An antibody that binds this Ig-like domain-containing protein from Pancrustacea must solve a mixed chemical problem. The site combines exposed hydrophobic side chains with charges and backbone groups, which give up their water cheaply only when offered a polar partner.

Target: MRCNSVLDSPTCAPNQTRVHGVAKQEKANISCTVEANPPEVHFRWTFNNSAETVDVAPAHIGRGLMAPRTSTLSYTPMTEHDYGTLLCWASNRIGGQRHPCVFHIIAAGECILRRK

Starting antibody Fv: VH: DVQLQESGPSLVKPSQTLSLTCSVTGDSIIFYRWSWIRKFPGNRLEYMGYVDYADNTNYNPSLKSRISITRDTSKNQYYLDLNSVTTEDTATYYCANTSKQYWGQGTLVTVSA VL: DIVLTQSPATLSVTPGNSVSLSCRASQSIKDSLHWYQQKSHESPRLLIKFANELLSGIPSRFSGSGSGTDFTLSINSVETEDFGMYFCQQVREFPHTFGGGTKLEIK

Here is the predicted structure of the unmutated complex.
């Protein structure tokens, strides 16, 4: 018997890569995994920089083989305004995340400094 | 379609607290940054501040001890409280999501004895 | 705070002529400059973001240029619906300050 005690809205899975160093005009795949019961989830991505918070267009959200409760975003920063945070929001039939999963997109090279 | 509507008093006495509500329909306020911007007589605009997805706030330093911006995601509303108002706070107040260019129609608040 | 100085304060123009509106920042803001239009009894309307990116639905007679501290909004062949207030806004650092505005009026 698998005893799942609580149905609840999704939450961020632990131990995910949260910082991505990406060069301009180079594609990176950013994966977001959530814990959810029920496990059937829908994902939404937003991008946040110092000036704005915008939706990520669906065309950039990966298709193909989907790991359970995982969304993969194909992200290519083109200008300095495309560096900031990607926010991953999941929902199931119970509700949506109250706190998104946060992924930092920084210019290549800065990643080494931030790890310190 | 997304709509923003400011509501609250149109007349406030000096030293009181100005309190406004922005009601948002057509999209959830959870995902974005939500701002208050005001326009003074004489057509000067002031960015007052915002509240974001994590309830972080950022306030114009000119207002910092007097301003509070909060939200209630269950009502899909966010709020402005401006304490200790003077006649210099007379303005048209806008709620806005400037990233997506959603604007309320504005509400004139007059501060007068 | 970053101060934005707009000039002129009022610009009178005959429809069909072209105009340029100036915005100068007190320190470099790179390209982090937005342009808004506000007509009487309307909310502000974003025309251009990041100095030169024209928003969808904005007529192509509007354009923006500049970087650093000096920025220009150009309107090629002004139309009667273009009269109103124009504001620049910097989004480099908070607070996202506005310029004092330029009133574009019929000559």
């Amino acid at each position: 018997m698998r005893c799942n005690s609580v149905l609840d809205s999704p939450t961020c899975a632990p131990n995910q890569t949260r910082v991505h160093g990406v060069a301009k005009q180079e594609k990176a795949n950013i994966s977001c995994t959530v814990e959810a019961n029920p496990p059937e989830v829908h994902f939404r991505w937003t991008f946040n920089n110092s000036a704005e918070t915008v939706d990520v267009a669906p065309a950039h959200i990966g298709r193909g083989l989907m790991a359970p409760r995982t969304s993969t975003l194909s992200y290519t920063p083109m200008t300095e305004h495309d560096y900031g945070t990607l926010l991953c929001w999941a929902s199931n039939r119970i509700g949506g995340q109250r706190h998104p999963c946060v992924f930092h997109i920084i210019a290549a090279g800065e990643c080494i400094l931030r790890r310190k | 379609d997304v709509q923003l509507q400011e509501s609250g008093p149109s007349l406030v006495k000096p030293s009181q607290t100005l309190s406004l509500t922005c009601s948002v329909t057509g999209d959830s306020i959870i995902f974005y940054r939500w701002s208050w911007i005001r326009k003074f007589p004489g057509n000067r605009l002031e960015y007052m501040g915002y509240v974001d997805y994590a309830d972080n706030t950022n306030y114009n330093p000119s207002l910092k001890s007097r301003i509070s911006i909060t939200r209630d995601t269950s009502k899909n509303q966010y709020y402005l409280d401006l304490n200790s108002v003077t006649t210099e706070d007379t303005a048209t107040y806008y709620c806005a999501n400037t990233s997506k260019q959603y604007w309320g129609q504005g509400t004139l608040v007059t501060v007068s004895a | 705070d970053i101060v934005l100085t707009q000039s002129p304060a009022t610009l009178s123009v005959t429809p069909g002529n072209s105009v340029s509106l100036s915005c100068r920042a007190s320190q470099s803001i790179k390209d982090s400059l937005h342009w808004y239009q506000q007509k009487s009894h309307e909310s502000p309307r974003l025309l251009i973001k990041f100095a030169n990116e024209l928003l969808s639905g904005i007529p192509s007679r509007f354009s923006g240029s500049g970087s650093g501290t000096d920025f220009t909004l150009s309107i090629n062949s002004v139309e009667t619906e273009d009269f109103g207030m124009y504001f620049c806004q910097q989004v480099r650092e908070f607070p996202h300050t506005f310029g004092g505005g330029t009133k574009l009026e019929i000559k």

All structures and effects here come from comparing computed models, and none is measured. Numbering is sequential along each chain. Antibody residues are marked heavy or light, and unmarked residues belong to the target. Each step modifies the parent sequence, the best design so far.

## Step 1: Heavy 53 and the light chain

Heavy Y53M replaces a ring lying against L87, W89 and P100, and light F50H one against A51, E52 and H81. Light K30H alters a residue grazing E80, and light D31Y a hydrogen-bond partner of H81. Predicted binding drops sharply. No reliable complex emerges, so the cause is uncertain, though two packing patches are disturbed at once.

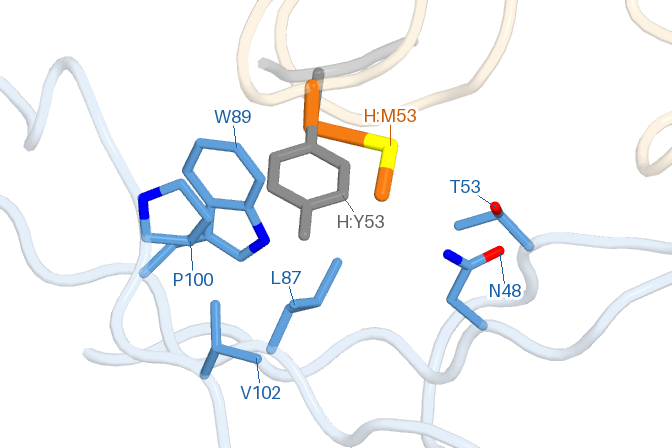
Heavy Y53M, with the old side chain gray and the new orange, is shown with target L87, W89 and P100 in blue. Throughout, dashed lines are the polar contacts of just the one model drawn; the discussion ignores those that don't recur across predictions.

## Step 2: Heavy 31 and 99

Heavy F31E puts a charge where a ring meets R44 and W89. Heavy S99K replaces a serine that touches E52 and bonds to the T53 backbone. According to the model, the pair likely diminishes binding greatly. The antibody finds no definite placement, perhaps because charges are costly to bury here.

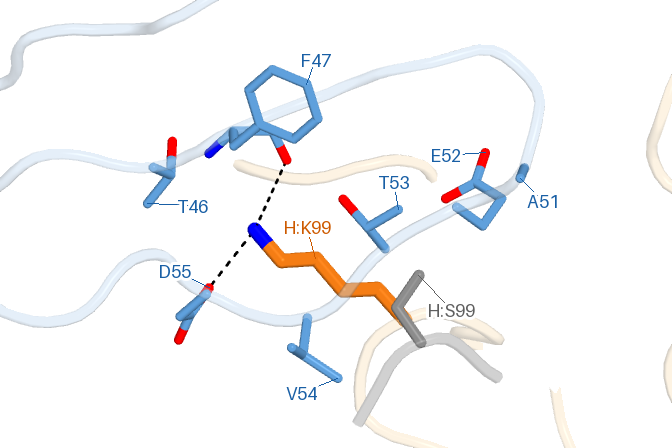
Heavy S99K is shown with target E52, T53 and D55.

## Step 3: Heavy 33 and light 32

Heavy R33L removes hydrogen bonds to N48 and the backbone of N49 and S50, while light S32H enlarges a residue grazing H81. The predicted effect on binding is strongly unfavorable. The geometry is unresolved, but leucine's inability to donate side-chain hydrogen bonds is a plausible cause.

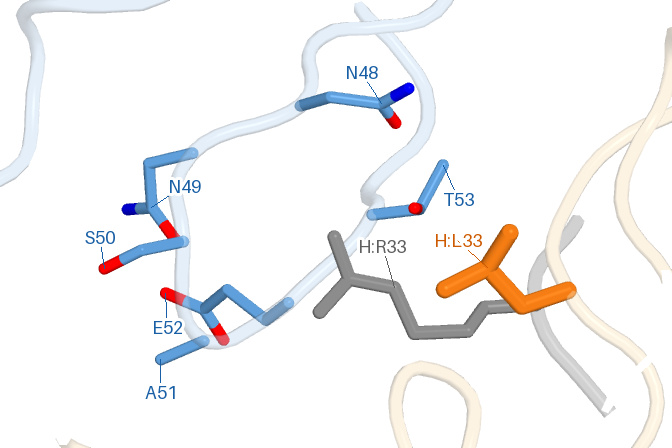
Heavy R33L is shown with target N48, N49 and S50.

## Step 4: Two serines

Heavy S99N changes the serine against E52 and T53, and light S32T the one brushing H81. Placed in the parent sequence, they shift modelled binding very unfavorably. The asparagine keeps the T53 backbone bond and reaches V54, and the threonine still brushes H81. Yet heavy R33 loses its bonds to N48, N49 and S50, suggesting that modest added bulk displaces a nearby polar network.

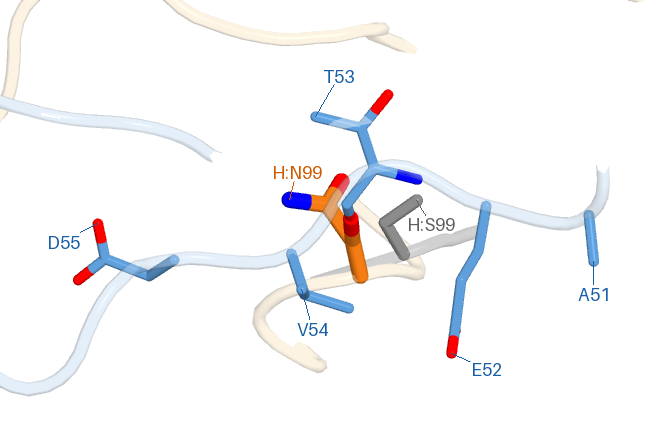
Heavy S99N is shown with target E52, T53 and V54.

## Step 5: Two aromatic rings

Heavy Y53D replaces the ring on L87, W89 and P100, and light F50H the ring on A51, E52 and H81. Computed binding falls steeply. The aspartate retains only W89 and the histidine only H81. Light K49 also loses its salt bridge to E52, and heavy R33 its bond to N48. Smaller, more polar groups probably cover these patches poorly.

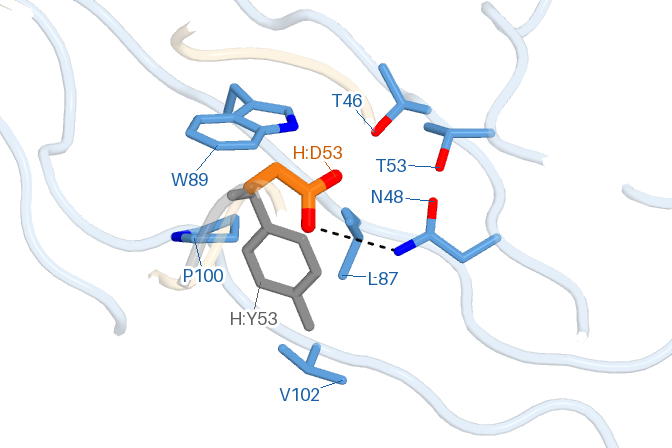
Heavy Y53D is shown with target L87, W89 and P100.

## Step 6: Heavy 53 and 100

Heavy Y53F removes the hydroxyl from the ring on L87, W89 and P100. Heavy K100L removes a charge paired with D55 but close to R44. The model suggests little effect on binding, and the parent sequence stays. Phenylalanine keeps the ring's contacts, leucine finds no lasting partner, and heavy Y32 meets T53 as heavy S99 releases it. The hydroxyl and salt bridge appear dispensable, unless opposing effects cancel.

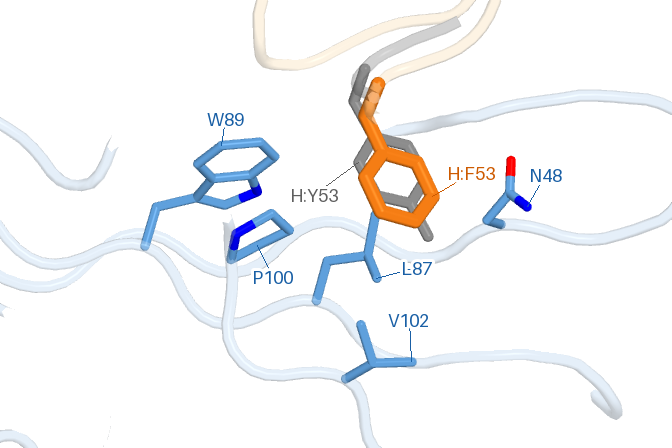
Heavy Y53F is shown with target L87, W89 and P100.

## Step 7: Across three loops

Heavy F31Y and heavy Y53A alter the rings on W89. Heavy R33H changes the donor to N48, N49 and S50, and light D31T a partner of H81. The expected effect on binding is highly unfavorable. No dependable structure results, although losing both a ring and arginine's reach may explain the decline.

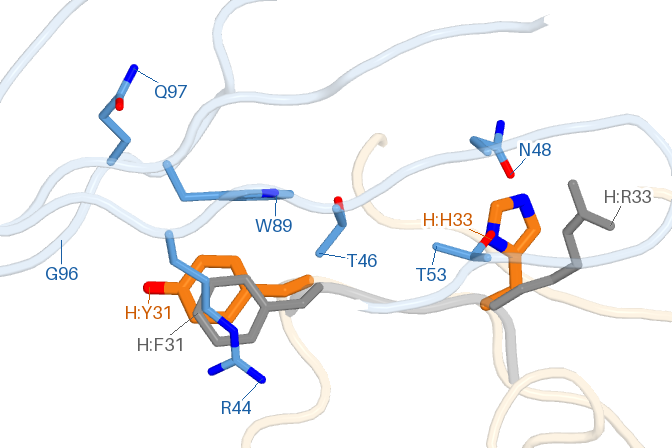
Heavy F31Y and heavy R33H are overlaid on the earlier pose with target R44, N48 and W89.

## Step 8: Heavy CDR1 and CDR3

Heavy I30P alters a W89 contact, and heavy Y32I removes hydrogen bonds to R44 and D55. Heavy S99T adds a branch beside E52 and T53, while heavy K100G deletes the D55 salt bridge. Together they shift predicted binding far downward. The arrangement is uncertain, and proline and glycine may change the loops' shape as well as their contacts.

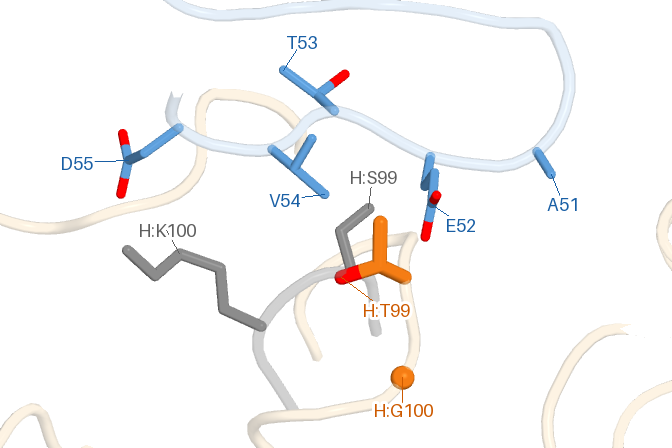
Heavy S99T and heavy K100G are overlaid on the earlier pose with target E52, T53 and D55.

## Step 9: Heavy 30, 32 and 55, light 94

Heavy I30T changes a W89 contact, and heavy Y32L replaces the tyrosine bonded to R44 and D55. Heavy D55G and light F94H alter residues without stable target partners. Predicted binding rises, and all four substitutions enter the parent sequence.

The threonine keeps W89, the leucine rests on T53 and V54, the histidine grazes S50, and the glycine stays unengaged. Hydrogen bonds reorganize: heavy R33 exchanges N48 and S50 for T53, and heavy T98 takes over the T53 backbone from heavy S99. Leucine may fit this strand better, but no substitution can be credited alone.

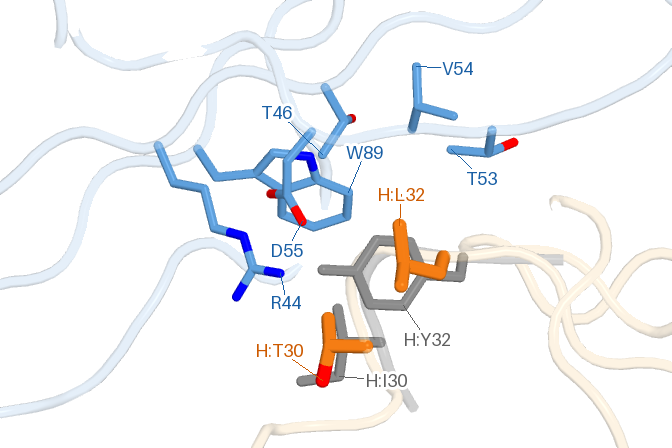
Heavy Y32L and heavy I30T are shown with target T53, V54 and W89.

## Step 10: Heavy 31 and 98

Heavy F31R replaces the ring on R44 and W89, and heavy T98H the new partner of the T53 backbone. By the model's account, they likely weaken binding severely. The arginine touches T46 and W89 and pairs with D55, but lies near positive R44. The histidine meets E52 and bonds to the S50 backbone, while heavy L32 loses V54. Repulsion and disturbed packing may outweigh the new bonds.

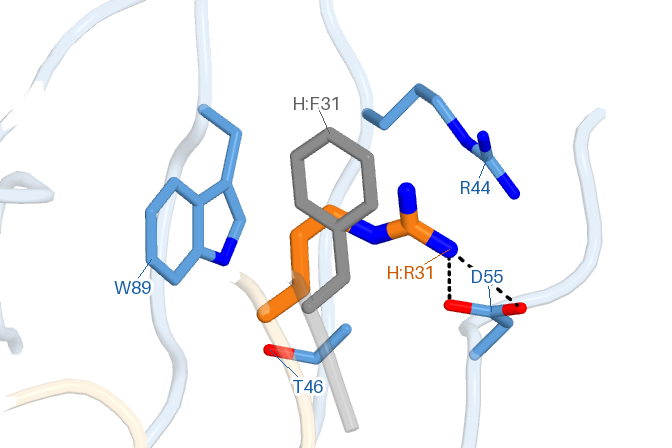
Heavy F31R is shown with target R44, D55 and W89.

## Step 11: Heavy 31 and 53

Heavy F31M and heavy Y53L exchange both rings on W89 for nonaromatic hydrophobic groups. The computed effect on binding is very unfavorable. No trustworthy complex is available to inspect, but hydrophobicity alone seems not to replace flat aromatic surfaces.

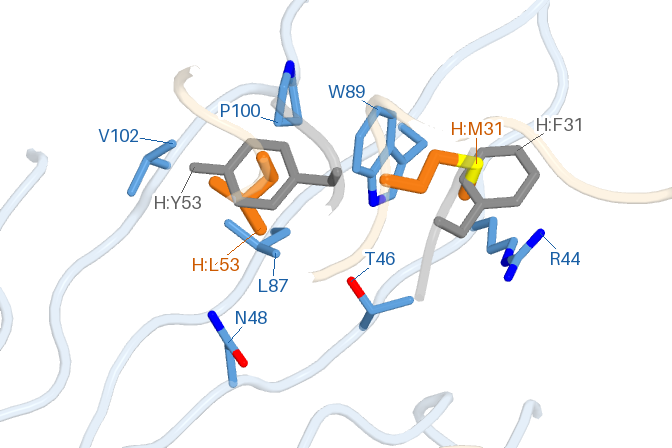
Heavy Y53L and heavy F31M are shown with target R44, L87 and W89.

## Step 12: Related side chains

Heavy F31Y adds a hydroxyl beside R44 and W89, and heavy R33K replaces the donor to N49, E52 and T53. Heavy T98V removes a bond to the T53 backbone, and light D31E lengthens a partner of H81. In the parent sequence, they shift modelled binding unfavorably. Tyrosine keeps the ring's contacts, but the other new residues only skim the target, and packing on V54 and E52 thins. Preserving charge or shape apparently does not preserve hydrogen bonding.

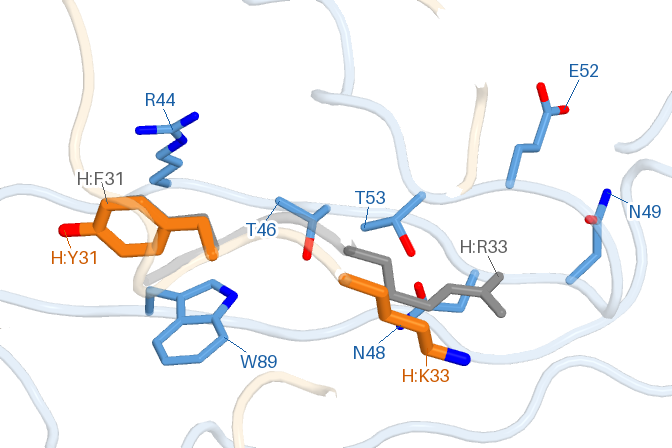
Heavy R33K and heavy F31Y are shown with target R44, N48, T53 and W89.

## Step 13: Heavy 30 and 33

Heavy T30S trims a W89 contact, and heavy R33N shortens the residue bonded to N49, E52 and T53. Predicted binding drops. Serine scarcely reaches W89 and asparagine only brushes N48, while heavy L32 loses V54 and heavy T98 its backbone bond. Both replacements are probably too short.

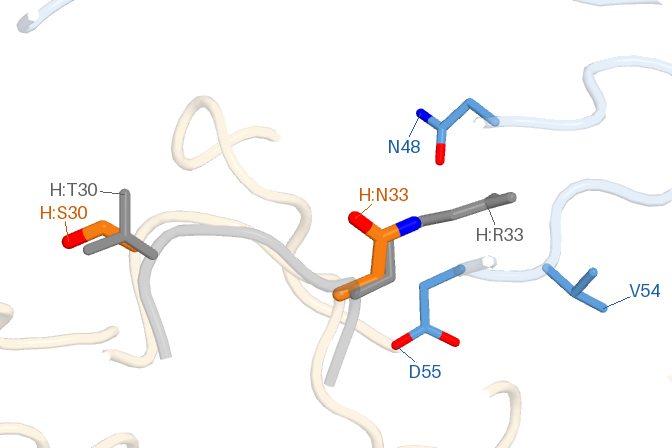
Heavy R33N and heavy T30S are shown with target N48, V54 and D55, the old binder overlaid on the new pose.

## Step 14: Heavy 27 and 33

Heavy D27Y removes a salt bridge to R44, and heavy R33H replaces the arginine spanning N49, E52 and T53. The model indicates that binding likely diminishes greatly. No clear docking emerges, plausibly because two polar anchors disappear together.

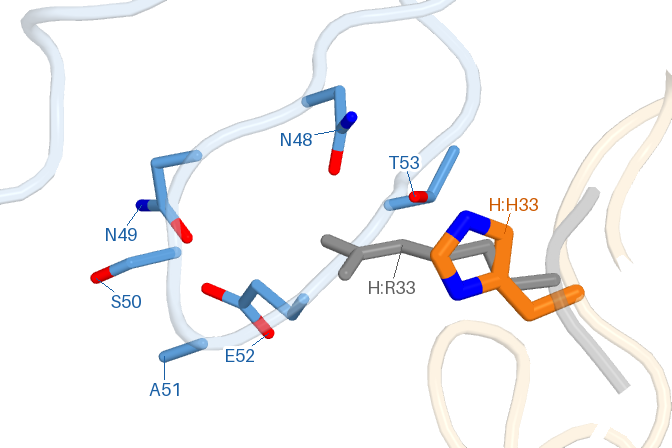
Heavy R33H is shown with target N49, E52 and T53.

## Step 15: Both CDR3 loops

Heavy T98P gives up a bond to the T53 backbone, and light H96F changes a ring against A51. The predicted effect on binding is favorable, and both join the parent sequence. Phenylalanine keeps A51, while proline makes no persistent contact. Heavy R33 trades its T53 bond for bonds to N48 and the backbone of S50 and A51. Proline may shape the loop to permit this, and phenylalanine may suit alanine's methyl group.

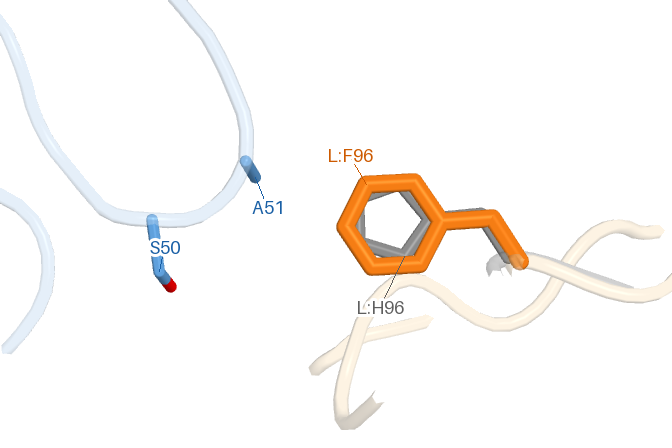
Light H96F is shown with target S50 and A51.

## Step 16: Light 50 and 96

Light F50I replaces the ring on A51, E52 and H81, and light F96I the other ring on A51. They shift computed binding very unfavorably. Light I50 holds only H81, and light I96 has no regular partner. The branched side chains probably cover too little of the surface around A51.

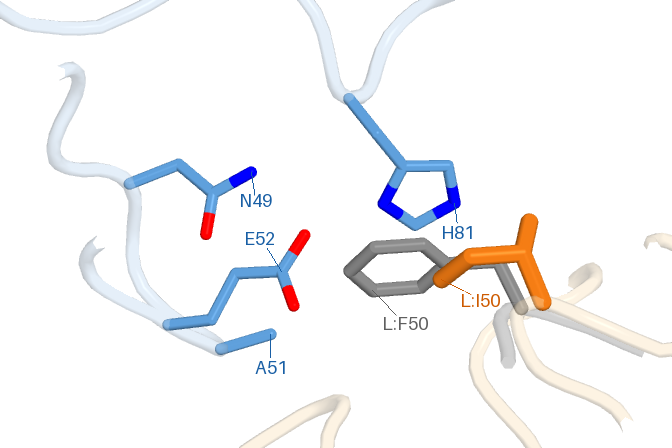
Light F50I is shown with target A51, E52 and H81.

## Step 17: Two reversions

Heavy T30I and light F96H restore the starting residues at contacts with W89 and A51, respectively. Predicted binding stays about level, and the parent sequence is kept. Isoleucine touches W89 and R98, while histidine grazes S50 and A51. Unless these changes offset each other, the earlier gains probably owe more to other substitutions, including heavy T98P.

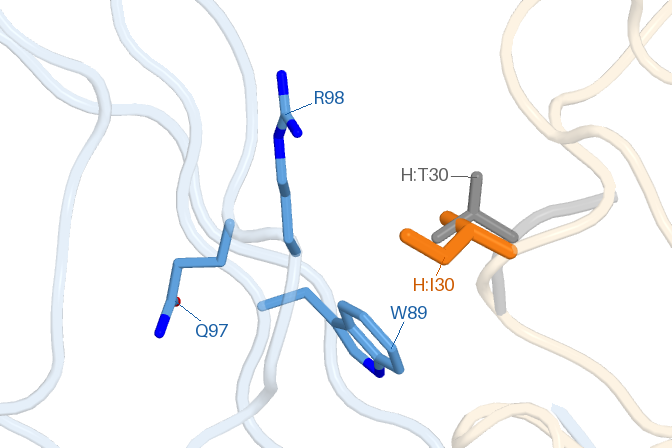
Heavy T30I is shown with target W89, Q97 and R98.

## Step 18: Heavy 27 and 53

Heavy D27S removes the charge paired with R44, and heavy Y53I the ring on L87, W89 and P100. From the model, binding likely weakens greatly. Serine offers R44 only a hydrogen bond, and isoleucine keeps L87 and W89 but misses P100. Either loss could contribute.

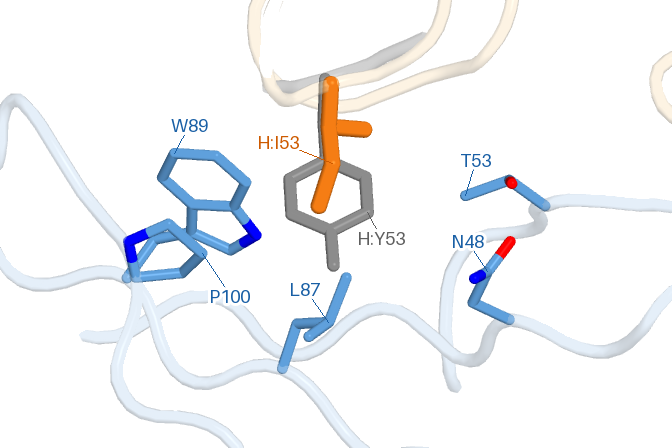
Heavy Y53I is shown with target L87, W89 and P100.

## What the site asks for

The best design combines steps 9 and 15, carrying heavy I30T, Y32L, D55G and T98P with light F94H and H96F. It is predicted to bind far better than the start, through a confidently modelled interface.

Final sequence: VH: DVQLQESGPSLVKPSQTLSLTCSVTGDSITFLRWSWIRKFPGNRLEYMGYVDYAGNTNYNPSLKSRISITRDTSKNQYYLDLNSVTTEDTATYYCANPSKQYWGQGTLVTVSA VL: DIVLTQSPATLSVTPGNSVSLSCRASQSIKDSLHWYQQKSHESPRLLIKFANELLSGIPSRFSGSGSGTDFTLSINSVETEDFGMYFCQQVREHPFTFGGGTKLEIK

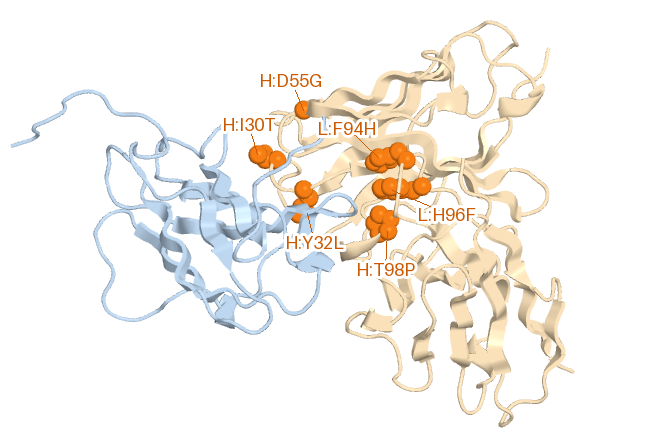
The final complex shows the target in pale blue, the antibody in pale orange and the substituted side chains as orange spheres.

The predictions favor aromatic rings at heavy 31, against R44 and W89, and at heavy 53, across L87, W89 and P100. They also favor phenylalanine at light 50, covering A51, E52 and H81, and arginine at heavy 33, donating hydrogen bonds to N48 and the adjoining backbone. Leucine at heavy 32, proline at heavy 98 and a small serine at heavy 99 suit the modelled arrangement. Heavy D27 with R44, light K49 with E52, and light D31 with H81 supply further polar pairs.

Heavy 30, heavy 100 and light 96 appear to tolerate some variation. The predictions discourage replacing the principal rings with aliphatic or charged groups, shortening heavy R33, or enlarging heavy S99. Because every step combines substitutions, each of these preferences remains an inference.